Editing a minibinder against a DUF3168 protein

The target is a DUF3168 domain-containing protein from Sphaerisporangium.

Target sequence: MAVSAAAPAAPHTAAFTTALVAEDLAVDVGVAPEGAGWQGEPGQSAFVPYIVLFPSPGSTDGDLGDPNAYLDYETQATVVGATAGQVEQVMDKVKAALVGRQLAVAGRNSYRVQLGEGGRPITRDDTVQPPEYYASALFRLRTGPA

Starting binder sequence: NRSEKRRERRRKAREAYEKFAEALQELMEEFEEDGDGDYEEFEERMEEALEEFRKGLRQVMRAFA

All structures and outcomes here are predicted by a model rather than measured, and real binding may differ.

Q: Is the binder predicted to bind the target better with R14E/Y17G?

A: No, far worse than the starting design, which remains the incumbent, the best so far. In the binder's first helix, Y17 hydrogen-bonds to the backbone of target P11 and A106 and rests against A14, A15, T18, V105 and A106, while binder R14 only grazes target T18. The mutant has no reliable placement. Glycine removes the ring and tends to loosen helices, making it the likelier cause.

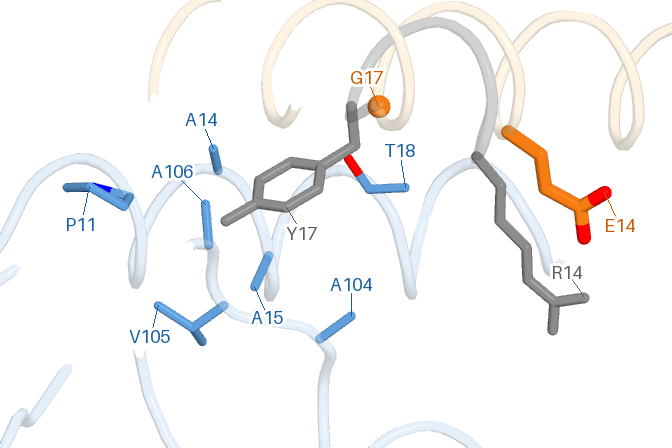
Binder edits Y17G/R14E near target P11, A14, T18 and A106, with old side chains gray, new ones orange and target residues blue. Here and below, any dashes link polar atoms that lie close in one sampled model; the discussion ignores those that don't recur across predictions.

Q: Is predicted binding increased, decreased or unchanged by R6E/A13M?

A: Decreased, sharply. On the first helix, binder R6 has no lasting contact, and A13 sits against target A22. The model cannot place the mutant with confidence. Methionine may be too large for a spot where two alanines meet, though the charge reversal could also contribute.

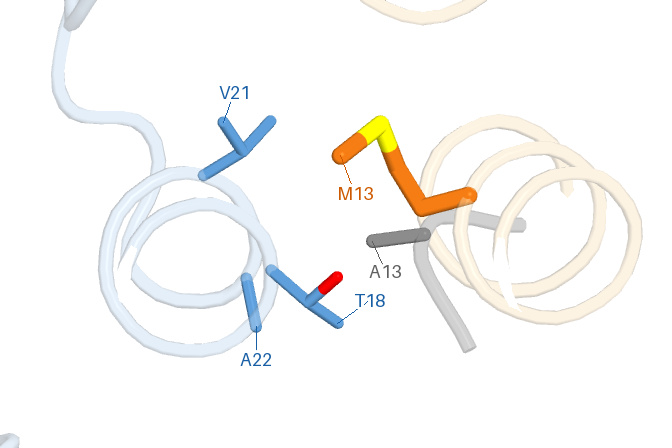
Binder edit A13M beside target T18, V21 and A22.

Q: Is the A13S/F53T mutant modelled as a stronger or weaker binder than the incumbent?

A: Much weaker. Binder A13 meets target A22, and F53, on the binder's second helix, covers target A14. With small hydroxyl side chains at both positions, no convincing complex forms. Lost nonpolar surface or less stable helices could be responsible.

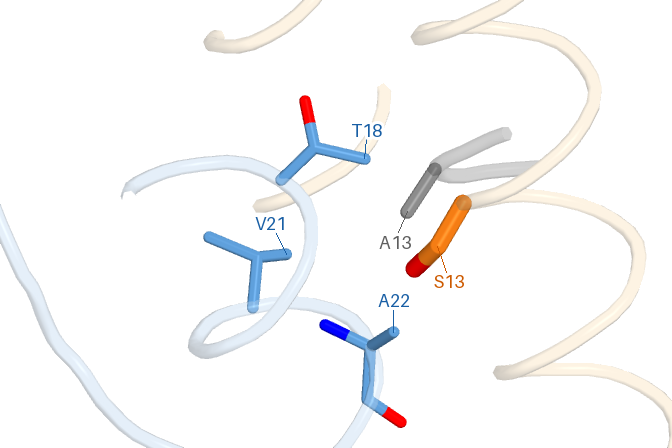
Binder edit A13S, overlaid on the incumbent's pose, near target T18, V21 and A22.

Q: Does R14Y/F53M/L57Y/V60Y leave the predicted affinity intact?

A: No, it drops steeply. In the incumbent's second helix, F53 touches target A14, L57 touches target T17 and V21, and V60 also reaches V21. Binder R14 is peripheral. The mutant's position is uncertain, and two new tyrosines may crowd target V21, but no single edit can be blamed.

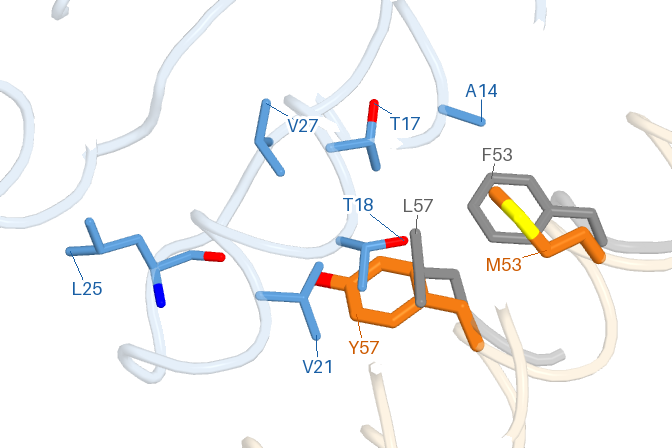
Binder edits L57Y/F53M near target A14, T17, T18 and V21.

Q: Could you check whether the A13H/F20V/L50W/L57H version is expected to be a better binder than the incumbent?

A: It is expected to be a far poorer one. Binder A13, F20, L50 and L57 lie against target A22, P11, A10 and the T17 and V21 pair, respectively. The mutant finds no dependable fit, plausibly because nonpolar contacts on both helices change size or polarity at once.

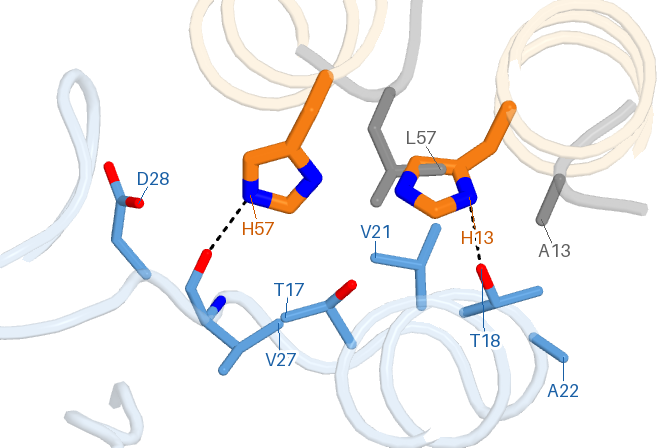
Binder edits L57H/A13H near target T17, T18, V21 and A22.

Q: Is it correct to say that R10Y/L24Y outperforms the incumbent in predicted binding?

A: No, it underperforms by a wide margin. Along the first helix, binder R10 touches target A22 and forms a salt bridge with E23, while binder L24 meets target P11. No trustworthy arrangement emerges for the mutant. Tyrosine cannot keep the salt bridge and may fit poorly beside the proline.

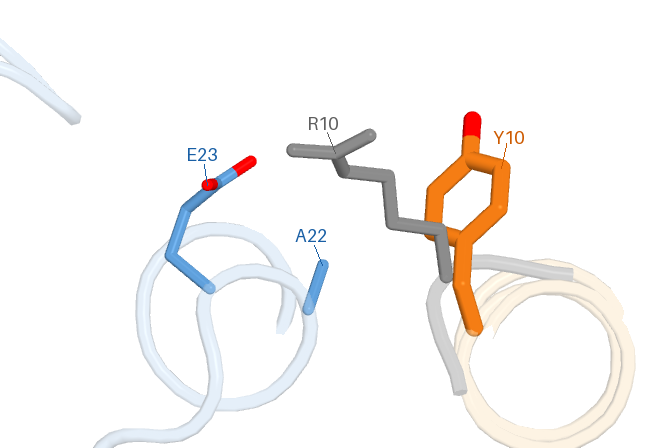
Binder edit R10Y, overlaid on the incumbent's pose, beside target A22 and E23.

Q: Does the binder bind better in the model with F53A/M61K?

A: No, much worse. On the second helix, binder F53 covers target A14, and binder M61 lies over target V21 and A26. The mutant's docking is unresolved. Removing a ring and putting a charge against nonpolar residues could each be costly.

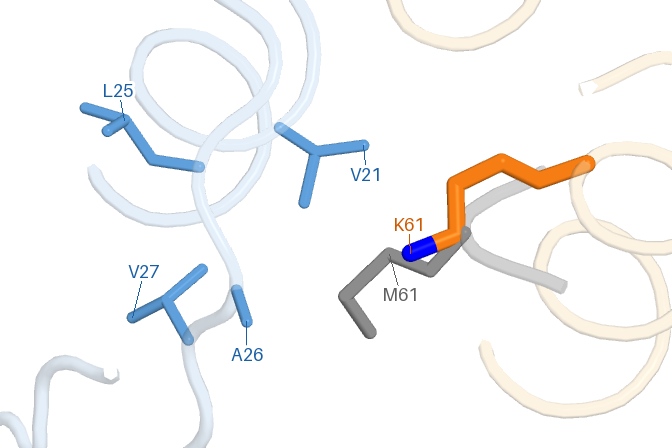
Binder edit M61K, overlaid on the incumbent's pose, near target V21 and A26.

Q: How should the computed effect of Y17L/M61Q on binding be classed: increased, decreased or unchanged?

A: Greatly decreased. Leucine cannot make binder Y17's hydrogen bonds to the target backbone, and glutamine offers target V21 and A26 a more polar partner than methionine. Either change might explain why the mutant lacks a credible bound position.

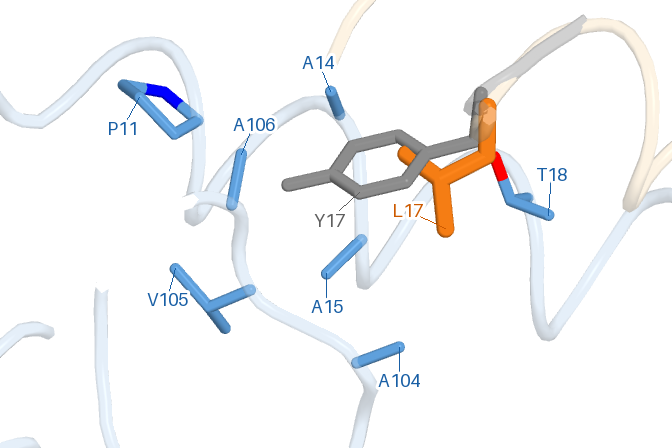
Binder edit Y17L among target P11, A14, A15, T18 and A106.

Q: Is L24I/R58F predicted to be a stronger or weaker binder than the incumbent?

A: Weaker. Binder I24 loses the contact leucine makes with target P11, perhaps because it branches closer to the backbone, and binder Y17 stops packing against target A106. On the second helix, F58 leans on target E34, which arginine only brushes, and binder R54 gains a salt bridge to target D28. These gains apparently do not compensate.

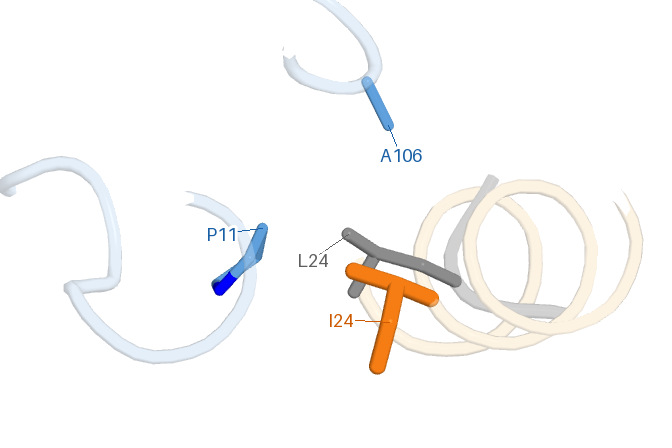
Binder edit L24I beside target P11 and A106.

Q: Does E8M/D34S/Y39E/R54L leave the modelled affinity where it is?

A: No, it rises greatly, and this mutant becomes the incumbent. Binder positions 8, 34 and 39 have no consistent target contact before or after. Neither does R54, on the second helix, but L54 settles against target V29. Binder M46 gains contact with target A10, binder L50 with target A14, and binder R58 forms a salt bridge with target D28. Binder Y17, A21 and V60 lose their packing against target V105, A106 and V21, respectively. Leucine plausibly extends the nonpolar face, although the other edits may help indirectly.

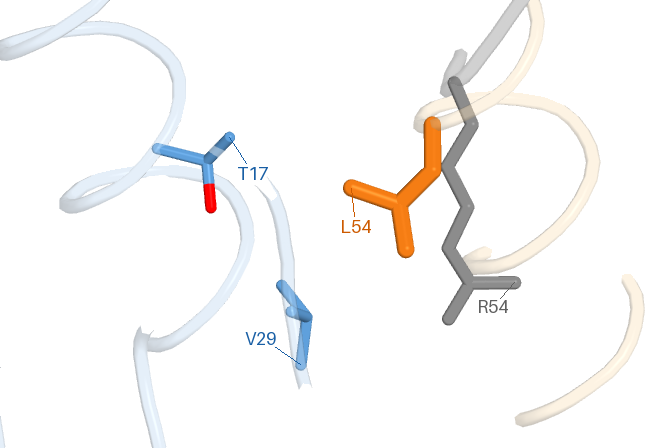
Binder edit R54L near target T17 and V29.

Q: Would you check whether the R10K/F53H version is predicted to be a better binder than the incumbent?

A: Yes, it is the better binder in the model, and both edits carry forward. Binder K10 keeps arginine's contact with target A22 and its salt bridge to E23. Binder H53 still covers target A14, but adds hydrogen bonds to that residue's backbone and to target T18. Binder L57 also reaches T18, and target V21 regains binder V60 while losing binder A13. A ring that both packs and hydrogen-bonds is the likely benefit, though F53H is not tested alone.

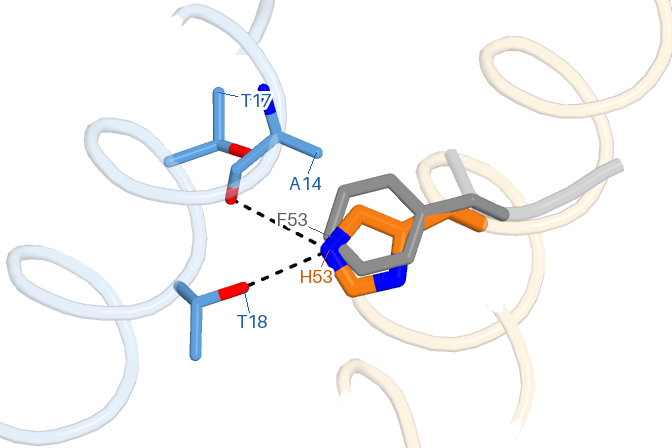
Binder edit F53H beside target A14, T17 and T18.

Q: Is it correct that L24H/E33D outperforms the incumbent in computed binding?

A: No, performance is on par, and the incumbent stays. Binder H24 touches target P11 and A106 just as leucine does, and binder position 33 is off the interface with either acid. Position 24 therefore seems not to require leucine.

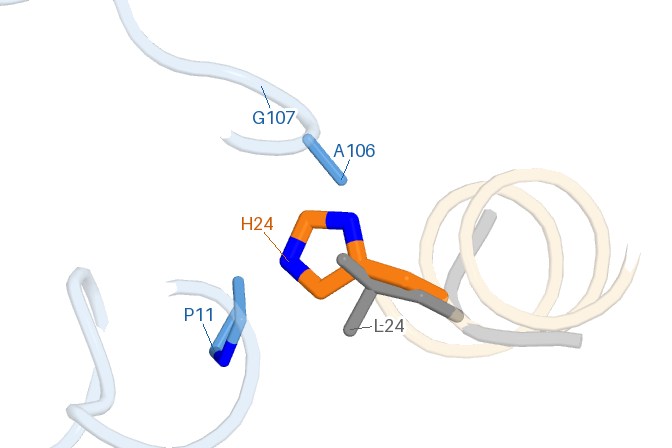
Binder edit L24H near target P11, A106 and G107.

Q: Is the binder expected to bind better with R14E/L27I?

A: Yes, better, and this mutant takes over as incumbent. On the first helix, E14 only skims target T18, as arginine does, and position 27 stays out of steady contact. Binder A13 recovers target V21, while binder K10 loses its salt bridge to target E23. These contacts do not clearly explain the gain. Tolerance of R14E here does point toward Y17G as the problem in the first mutant, although the background differs.

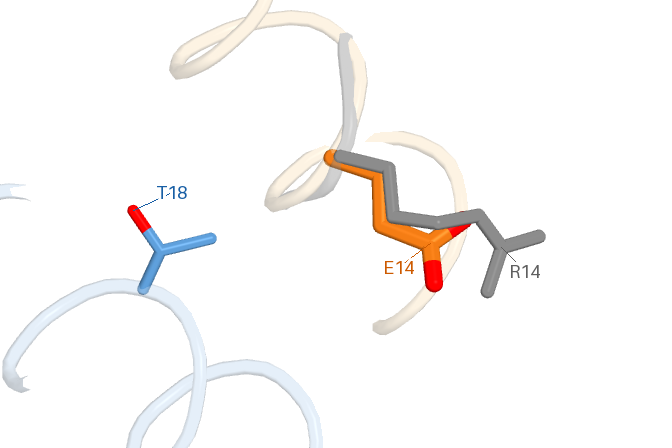
Binder edit R14E beside target T18.

Q: Is modelled binding increased, decreased or unchanged with F31H/F42Y?

A: Essentially unchanged, so neither edit is kept. Position 31, on the binder's first helix, does not engage the target with either ring. On the second, Y42 makes only a glancing contact with target P8 where phenylalanine has no steady one, probably too little to matter.

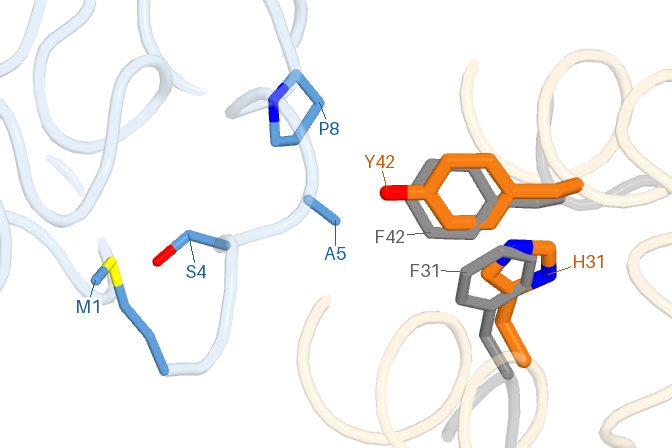
Binder edits F42Y/F31H near target M1, S4, A5 and P8.

Q: Is R6K/Q25E a stronger or weaker predicted binder than the incumbent?

A: Neither, it is about level, and the incumbent stands. Binder R6 lightly brushes target D24, and K6 brushes both E23 and D24 with the same positive charge. Binder position 25, also on the first helix, remains off the interface. Binder V60 loses target V21 at no evident cost.

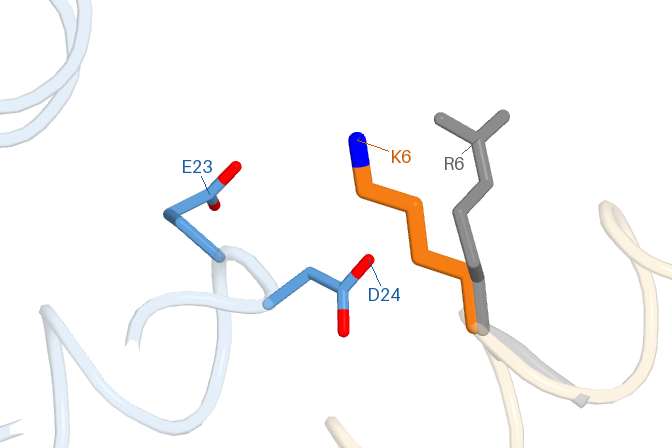
Binder edit R6K beside target E23 and D24.

Q: Does A13E/F20V/A21N/M46R leave the expected affinity intact?

A: No, it falls heavily, and the edits are dropped. In the incumbent, A13 fits against target V21 and A22, F20 against target P11 and A14, and M46 against target P8 and A10, while binder A21 just reaches target A106. The mutant cannot be placed reliably. Charges on nonpolar patches and a smaller side chain at position 20 are all plausible causes.

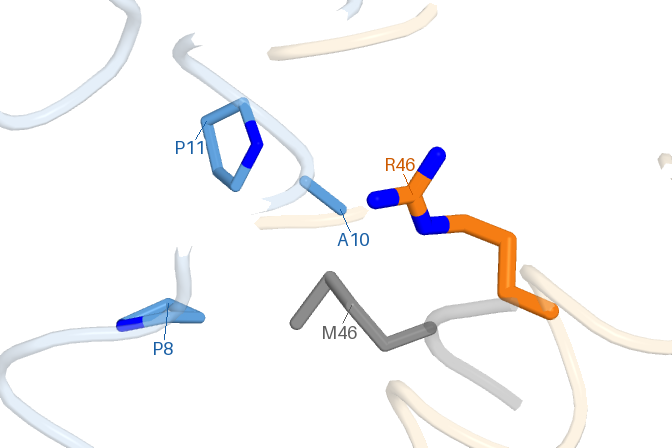
Binder edit M46R, overlaid on the incumbent's pose, near target P8, A10 and P11.

The best design overall carries E8M/R10K/R14E/L27I/D34S/Y39E/F53H/R54L. It is predicted to bind far better than the starting design, with a confidently modelled interface.

Final binder sequence: NRSEKRRMRKRKAEEAYEKFAEALQEIMEEFEESGDGDEEEFEERMEEALEEHLKGLRQVMRAFA

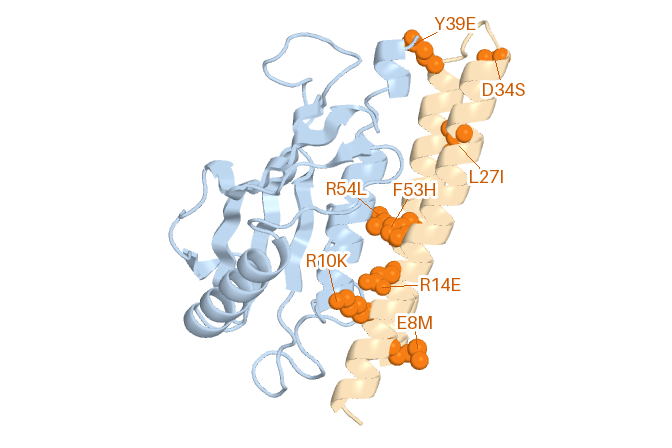
The whole final complex, with the target pale blue, the binder pale orange and side chains that differ from the start as orange spheres.

The predictions favor a largely nonpolar face laid along the target's alanine-rich helix, from A10 to A22. On the binder's first helix, that means a small A13 against target V21 and A22, F20 and L24 around target P11, and Y17, whose ring packs broadly while the residue hydrogen-bonds to the target backbone. Histidine also serves at position 24. On the second helix, they favor M46 and L50 over target A10, L54 against target T17 and V29, and L57 and M61 around target V21.

Polar groups are favored where they have partners: binder H53 with target T18 and the A14 backbone, and binder R9, R58 and R62 with target D24, D28 and E34, respectively. Binder R9 also hydrogen-bonds to the backbone of target V21 and L25, whereas the salt bridge to target E23 appears dispensable.

Because the edits come in groups, the warnings are inferences. The predictions argue against replacing binder Y17 or A13, shrinking F20, giving up the ring at position 53, crowding target V21 with rings, or putting charges in place of binder M46 and M61.